Researcher: The target is an AlpA family phage regulatory protein from Enterobacterales: MNIETIPTKGYIRRFRLAELLGVSVSTIDRKVRDGSLPRPVKLGEKITAFDAVEIHNWLAERRGKVA

The starting antibody Fv, with each chain numbered sequentially, is: VH: EVQLVESGGGLVQPGGSLRLSCAASGFTFSKFAMNWVRQAPGKGLEWVGEITIRLLNNTTHYAESVKGRFTISRDDSKNSLYLQMNSLKTEDTAVYYCARDVGFDLDGSNKDYYMDPWGQGTTVTVSS VL: DIVMTQTPLSLSVTPGQPASISCKSSQSLVRPKYPASLNWVLQKPGQSPQRLIYEVSNRDSGVPDRFSGSGSGTDFTLKISRVEAEDVGVYYCMQNRLGRTFGQGTKLEIK

The two are predicted to dock like this:
């Protein structure tokens, strides 16, 4: 599996986020619905994506802040 | 079953360098942030620094007392954490522990691991 | 940095009697969706540290129920309802809201 880092800026499409996190797209969709993953934003009429900064913040949520 | 084992401690002169290793087993090392913590003789615990995971660019953070002199790295293929210590001072004399910190997976199991477990420690003595 | 202040720094307790250790943080440890970022670690003589309680009040596996944690905001307490000989060691509080910092430690001894 080709594992890369999550971008620190910009937007991440659903399929790409699933790939980076090593889960199915349906897992991503379920976590958006139940509120455990940040809501994606709409970039156009049929384009939704995740804010990379929000995804980084979400992954670090339980770790706490860093000085 | 979950184990952390530090190694690489020893006697070094001020200004010298030393590299510590921490071997991990019994868990998915690549999904966890890791810490170094030290304890000077007869003193309390002092956090040294942390490293996140590859997914978060292996970002590191350090206590002010070691910033610029110490470097934390990891090799997930070897389940290993490292501490490179340069420009050592006598006040760096301590037992050095590695400790597992928060996990980064989606199943929610990562929420309970704030410095648990700890290794057995490796002793660094900086003396002229 | 968040400074963690423990009191007392030393306790000498008759077996069977209670013990109480205070930990105060220089900033609030409250988190919006999680318990406060306060943990307790025990280092028994000659051993490496071991976590005892996480997120204020949750005992780790194998920790006797005579240990209890409580508190909120900046004020936290570890209580041992009946001290036993195996409880000797140094107790540290540790915060994980902004980096990681430890209290100075409280040495518990048997009289």
């Amino acid at each position: 599996m080709n594992i890369e880092t999550i971008p620190t800026k910009g937007y991440i499409r659903r399929f790409r986020l699933a790939e980076l996190l090593g889960v199915s797209v349906s897992t991503i969709d379920r976590k958006v619905r139940d509120g455990s993953l940040p809501r994606p934003v709409k970039l156009g009429e049929k384009i939704t994506a995740f804010d990379a900064v929000e995804i980084h913040n979400w992954l670090a949520e339980r770790r706490g802040k860093v000085a | 079953e979950v184990q952390l084992v530090e190694s690489g401690g020893g006697l070094v002169q001020p200004g010298g360098s030393l590299r510590l290793s921490c071997a991990a087993s019994g868990f998915t090392f690549s999904k966890f942030a890791m810490n170094w913590v030290r304890q000077a003789p007869g003193k309390g615990l002092e956090w040294v620094g942390e490293i996140t995971i590859r997914l978060l660019n292996n970002t590191t953070h350090y206590a002010e007392s070691v910033k610029g002199r110490f470097t934390i790295s990891r090799d997930d293929s070897k389940n290993s954490l490292y501490l490179q210590m340069n420009s050592l001072k006598t006040e760096d004399t301590a037992v050095y522990y590695c400790a597992r910190d928060v996990g980064f997976d989606l199943d929610g199991s990562n929420k309970d691991y704030y410095m648990d477990p700890w290794g057995q420690g490796t002793t660094v003595t900086v003396s002229s | 940095d968040i400074v963690m202040t423990q009191t007392p720094l030393s306790l000498s307790v008759t077996p069977g009697q209670p013990a109480s250790i205070s930990c105060k943080s220089s900033q609030s440890l409250v988190r919006p969706k999680y318990p406060a970022s306060l943990n307790w670690v025990l280092q028994k003589p000659g051993q490496s540290p071991q976590r005892l309680i996480y997120e204020v009040s949750n005992r780790d596996s194998g920790v006797p129920d005579r240990f209890s944690g409580s508190g909120s905001g900046t004020d936290f307490t570890l209580k041992i309802s009946r001290v036993e000989a195996e409880d000797v060691g140094v107790y540290y509080c540790m915060q994980n809201r902004l980096g990681r910092t430890f209290g100075q430690g409280t040495k518990l001894e048997i009289k």

Modeller: All structures and binding effects here are computed, and only experiments could confirm them.

Researcher: Heavy Arg54 grazes target Ile3 and Thr5, heavy Leu106 contacts target Leu21, Lys31 and Trp58, and light Tyr34 rests against target Glu61 and Arg62. Do heavy p.Arg54Lys and p.Leu106Tyr with light p.Tyr34Phe improve recognition?

Modeller: No, predicted recognition is essentially unaffected. Heavy Lys54 remains peripheral and light Phe34 keeps the same partners. Heavy Tyr106 lies against target Lys31 and Trp58 but loses Leu21 and a backbone hydrogen bond to Lys31. The starting design remains the current lead.

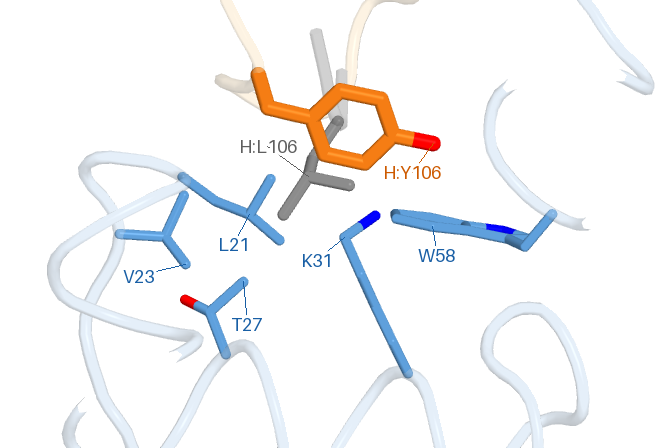
Heavy p.Leu106Tyr is shown with the old side chain gray, the new one orange, and target residues including Leu21, Lys31 and Trp58 blue. Throughout, dashed lines are the polar contacts of just the one model drawn; only those that persist from model to model count as bonds in the text.

Researcher: Heavy Val102 sits against target Arg62 and Arg63. Will p.Val102Glu let the binder engage more strongly?

Modeller: No, less strongly, by prediction. An acid beside arginines looks attractive, but this variant has no reliable modelled placement to explain the loss.

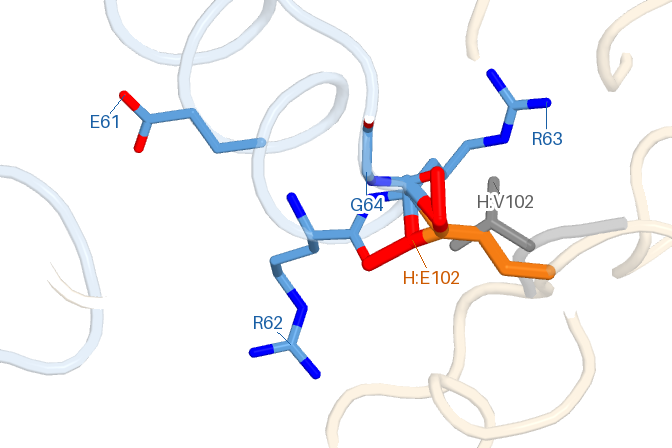
Heavy p.Val102Glu is shown with target Glu61, Arg62 and Arg63.

Researcher: Light Glu55 has no stable contact, while light Arg100 hydrogen-bonds to the backbone of target Arg63. Should I expect light p.Glu55Asp and p.Arg100Glu, plus heavy p.Leu106Tyr again, to change binding?

Modeller: Expect them to leave it roughly intact. The geometry is uncertain, and none is carried forward.

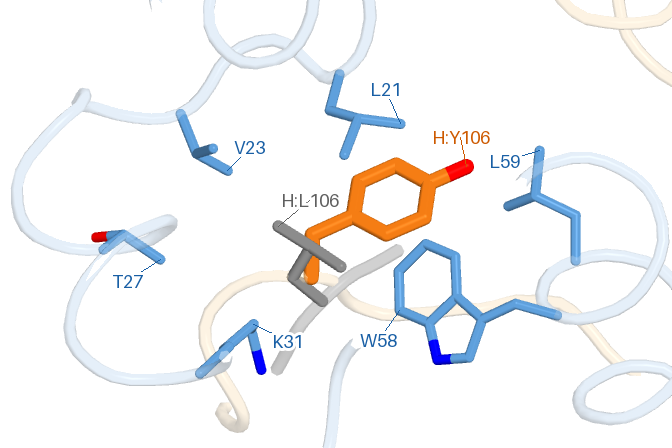
Heavy p.Leu106Tyr appears with target Leu21, Lys31, Trp58 and Leu59.

Researcher: Quick check on heavy p.Leu56Thr, where the CDR-H2 leucine touches target His56 and Leu59: gain, loss, or wash?

Modeller: A predicted wash. Threonine keeps both partners, suggesting that leucine's bulk is dispensable.

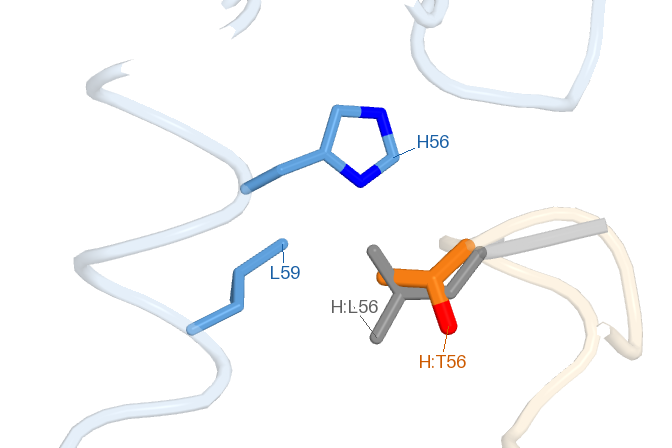
Heavy p.Leu56Thr appears with target His56 and Leu59.

Researcher: Does replacing that same leucine with a ring, heavy p.Leu56Phe, improve recognition?

Modeller: No, modelled recognition is about the same, although phenylalanine also reaches target Ile6. The position seems tolerant of size, and the current lead stands.

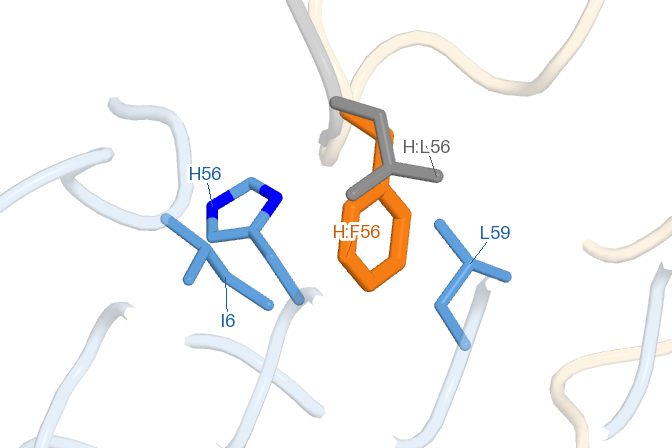
Heavy p.Leu56Phe is drawn with target Ile6, His56 and Leu59.

Researcher: Back to heavy Arg54, beside the target's N-terminus, and heavy Leu106, against its Leu21 and Trp58. Will p.Arg54Lys with p.Leu106Val strengthen engagement?

Modeller: Yes, predicted engagement is stronger, and this becomes the current lead. Heavy Val106 keeps leucine's contacts, including the backbone hydrogen bond, and adds packing against target Val23 and Lys31. Heavy Lys54 only brushes target Thr5, while heavy Leu55 gains target Leu20. A compact, branched side chain may fit this largely hydrophobic patch better than leucine or tyrosine, though neither substitution is tested alone.

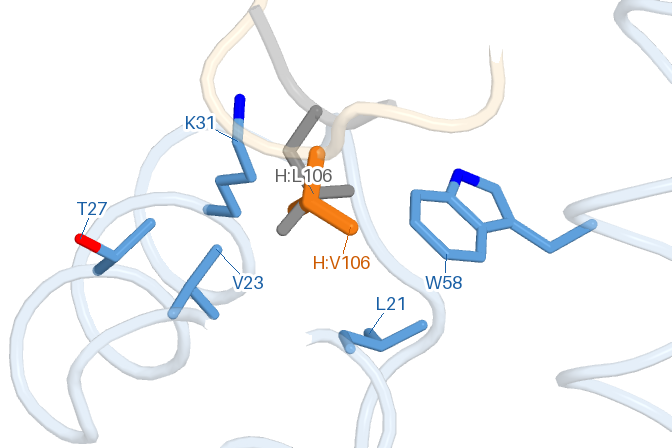
Heavy p.Leu106Val is shown among target Leu21, Val23, Lys31 and Trp58.

Researcher: Heavy Leu55 touches target Ile6 and Leu20, and pairs backbone to backbone with that isoleucine. Should p.Leu55Arg leave binding intact, or change it?

Modeller: Change it, for the worse, in the prediction. No dependable arrangement emerges, but a charge plausibly suits these nonpolar neighbours poorly.

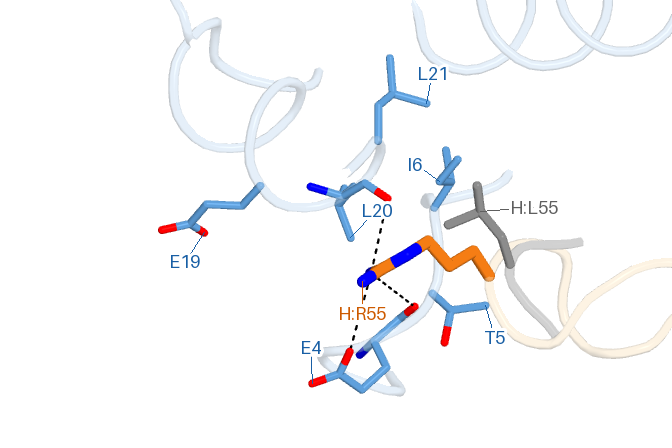
Heavy p.Leu55Arg appears with target Ile6, Leu20 and Leu21.

Researcher: Heavy p.Val102Glu again, now in the current lead, where valine still meets target Arg62 and Arg63: gain, loss, or wash?

Modeller: A large predicted loss, again without a trustworthy structure. Valine may cover the arginines' hydrocarbon stems, where a carboxylate would shed water without necessarily reaching their charged tips.

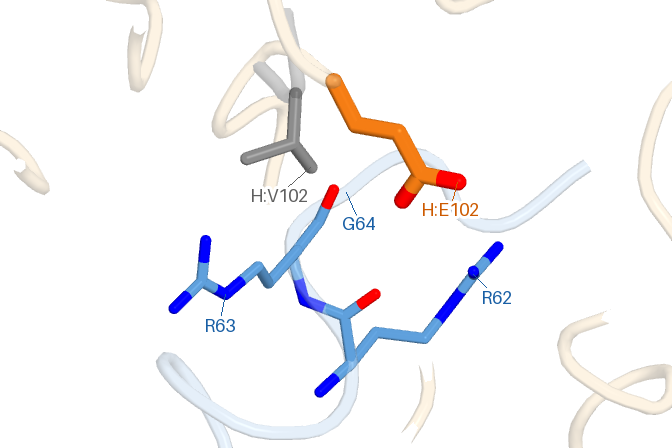
Heavy p.Val102Glu is drawn with target Arg62, Arg63 and Gly64.

Researcher: Heavy Leu56 and Phe104 both touch target Leu59, while heavy Gly108 has no regular partner. Do heavy p.Leu56Phe, p.Phe104His and p.Gly108Pro improve recognition?

Modeller: No, computed recognition worsens, and the contacts are unclear. Since p.Leu56Phe is tolerated in the starting design, histidine's polarity or proline's constraint on CDR-H3 may be responsible.

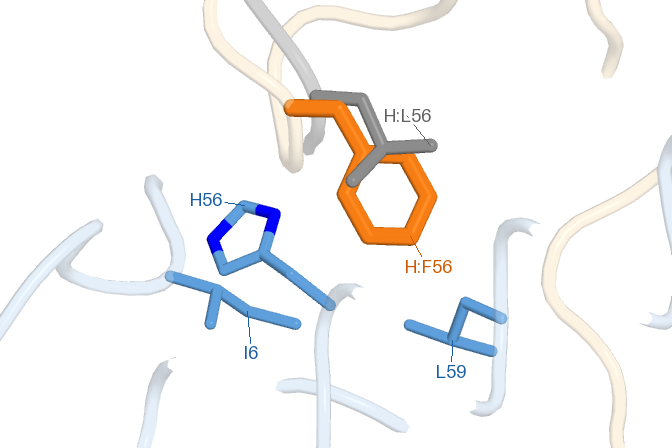
Heavy p.Leu56Phe appears with target Ile6, His56 and Leu59.

Researcher: Heavy Asp107 skims target Thr27 and Lys31, heavy Asp112 forms a salt bridge with target Arg62, and light Tyr34 contacts target Glu61 and Arg62. Will heavy p.Asp107Trp and p.Asp112Gln with light p.Tyr34Arg make the binder engage more strongly?

Modeller: No, it is predicted to engage far less strongly. Its placement is unresolved, but removing acids and adding a positive charge could disfavor this basic surface.

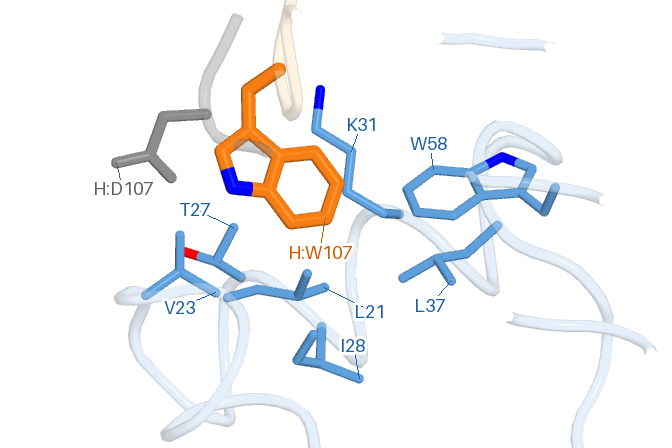
Heavy p.Asp107Trp is shown with target Thr27, Lys31 and Trp58.

Researcher: Heavy Asn57 makes only glancing contact with target Thr5. Should I expect p.Asn57Asp to change binding?

Modeller: Expect a change for the worse. So marginal a contact does not explain it, and the variant's structure is uncertain.

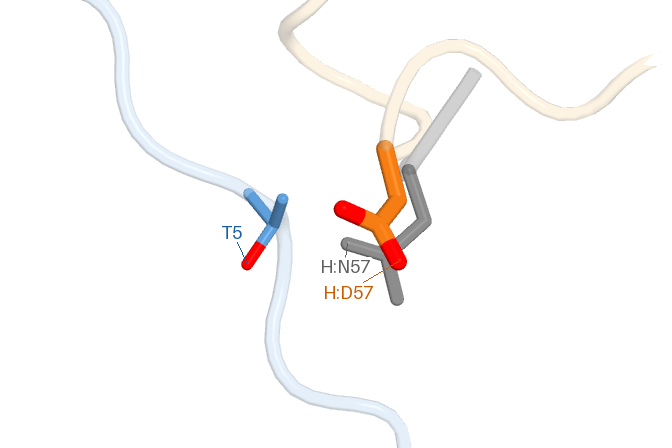
Heavy p.Asn57Asp is drawn with target Thr5.

Researcher: Heavy Leu55 meets target Ile6 and Leu20, heavy Leu56 meets target His56 and Leu59, and heavy Asp112 pairs with target Arg62. Are p.Leu55Tyr, p.Leu56Gln and p.Asp112Tyr together a gain, loss, or wash?

Modeller: A computed loss, so the current lead stays. Giving up the salt bridge may contribute, but the substitutions are not separated and their contacts cannot be assigned.

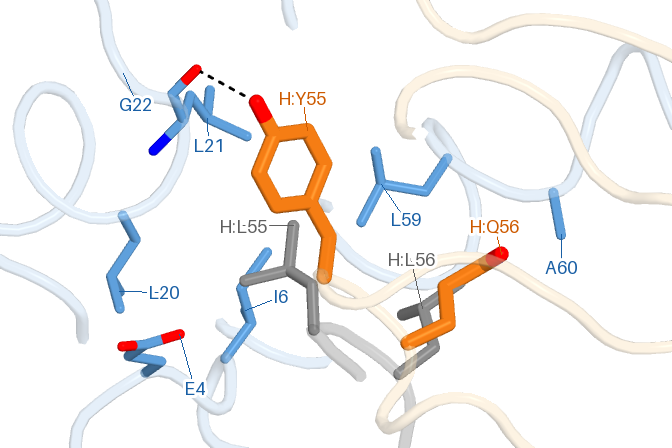
Heavy p.Leu55Tyr and p.Leu56Gln appear with target Ile6, Leu20, Leu21 and Leu59.

Researcher: Take those same heavy leucines, plus light Leu98, which touches target Lys65 and Ala67. Do heavy p.Leu55Trp and p.Leu56Thr with light p.Leu98Tyr improve recognition?

Modeller: Yes, predicted recognition improves, and all three enter the current lead. Heavy Trp55 keeps the backbone pairing, spans target Ile3, Ile6, Leu21 and Leu59, and hydrogen-bonds to the backbone of target Leu20. Heavy Thr56 retains target His56, and light Tyr98 shifts to target Val66. Elsewhere, heavy Asp101 gains a salt bridge to target Arg63, while some packing is lost. The broad indole, with its hydrogen-bond donor, seems well suited here, but this variant cannot apportion credit.

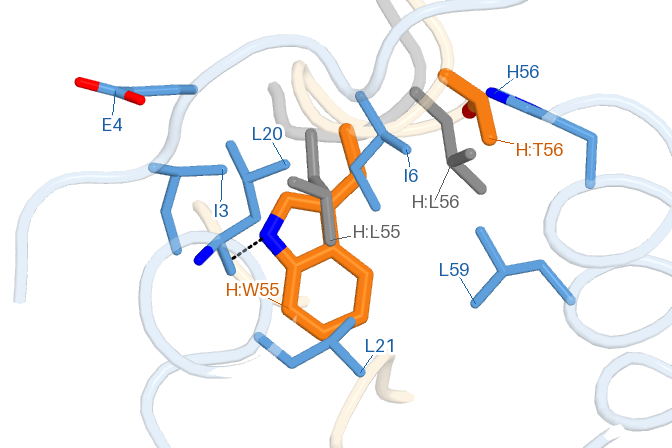
Heavy p.Leu55Trp and p.Leu56Thr are shown with target Ile3, Ile6, Leu21, His56 and Leu59.

Researcher: By now heavy Tyr114 lacks a lasting contact, light Ser37 hydrogen-bonds to the backbone of target Gly64, and light Arg100 lies near target Arg63 and Lys65. Will heavy p.Tyr114Gly with light p.Ser37Thr and p.Arg100Leu strengthen engagement?

Modeller: Yes, modelled engagement is stronger, making this the current lead. Light Thr37 rests on target Gly64, while heavy Gly114 and light Leu100 have no consistent partners. Target Lys65 gains a salt bridge with heavy Asp101 and trades a hydrogen bond with light Gly99 for one with light Asn96. Relief of repulsion between positive charges is a plausible reason, though not an isolated one.

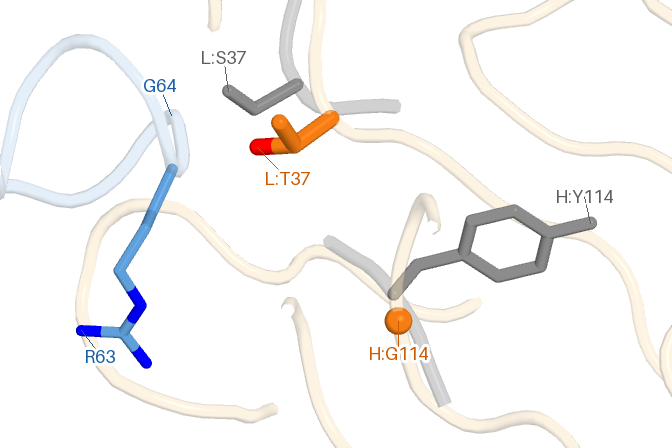
Light p.Ser37Thr and heavy p.Tyr114Gly appear with target Arg63 and Gly64.

Researcher: Heavy Gly108 has no persistent hold on the target. Should p.Gly108Asn leave binding intact, or change it?

Modeller: Change it, for the better, by prediction, so it joins the current lead. Asparagine hydrogen-bonds to target Arg62, probably supplying a polar partner that glycine cannot. Heavy Lys31 and Asn57 also pick up target Met1 and Thr5, respectively.

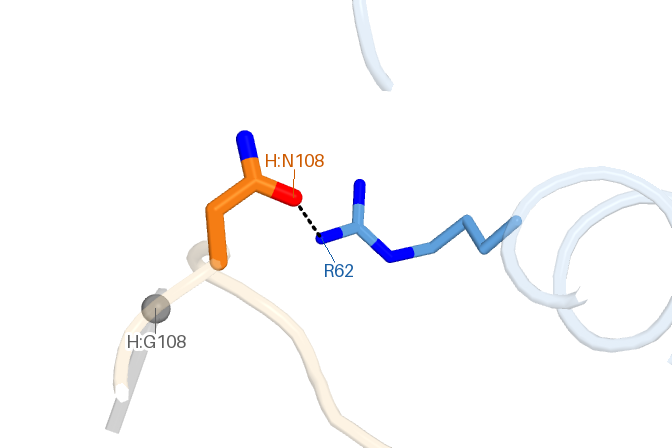
Heavy p.Gly108Asn is drawn with target Arg62.

Researcher: Heavy Trp55 covers target Ile3, Ile6, Leu21 and Leu59. Quick check on the reversion p.Trp55Leu: gain, loss, or wash?

Modeller: A predicted loss, so tryptophan stays. Leucine keeps the backbone pairing and touches target Ile6 and Leu20, but loses Ile3, Leu21, Leu59 and the hydrogen bond to Leu20. This isolates a benefit of tryptophan, probably from its reach and ring NH.

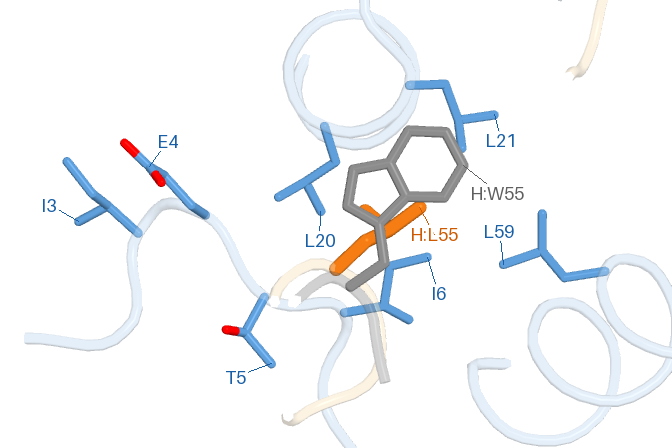
Heavy p.Trp55Leu is shown with target Ile3, Ile6, Leu20, Leu21 and Leu59.

Researcher: Which design is best overall?

Modeller: The current lead, predicted to be far better than the start. It carries heavy p.Arg54Lys, p.Leu55Trp, p.Leu56Thr, p.Leu106Val, p.Gly108Asn and p.Tyr114Gly, with light p.Ser37Thr, p.Leu98Tyr and p.Arg100Leu.

Its sequence is: VH: EVQLVESGGGLVQPGGSLRLSCAASGFTFSKFAMNWVRQAPGKGLEWVGEITIKWTNNTTHYAESVKGRFTISRDDSKNSLYLQMNSLKTEDTAVYYCARDVGFDVDNSNKDYGMDPWGQGTTVTVSS VL: DIVMTQTPLSLSVTPGQPASISCKSSQSLVRPKYPATLNWVLQKPGQSPQRLIYEVSNRDSGVPDRFSGSGSGTDFTLKISRVEAEDVGVYYCMQNRYGLTFGQGTKLEIK

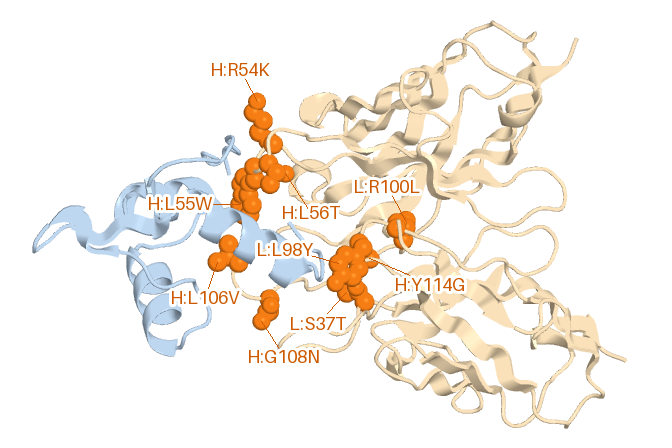
The whole final complex shows the target in pale blue and the binder in pale orange, with side chains that differ from the start as orange spheres.

Researcher: What does this target want from a binder?

Modeller: The predictions favor closely fitted cover for its hydrophobic surface: tryptophan at heavy 55 against target Ile3, Ile6, Leu21 and Leu59, and probably compact valine at heavy 106 against target Leu21, Val23 and Trp58. Heavy 56 accepts leucine, threonine or phenylalanine.

Along the target's basic stretch of Arg62, Arg63 and Lys65, they favor nonpolar valine at heavy 102 and hydrogen-bonding asparagine at heavy 108. The best model also has acids at heavy 101 and 105, an uncharged light 100, and tyrosine at light 98 against target Val66, though their separate contributions are unknown.

They disfavor arginine at heavy 55, aspartate at heavy 57 and glutamate at heavy 102, and less certainly the removal of heavy Asp112. Even beside the target's arginines, an acid appears useful only where it can pair without sacrificing packing.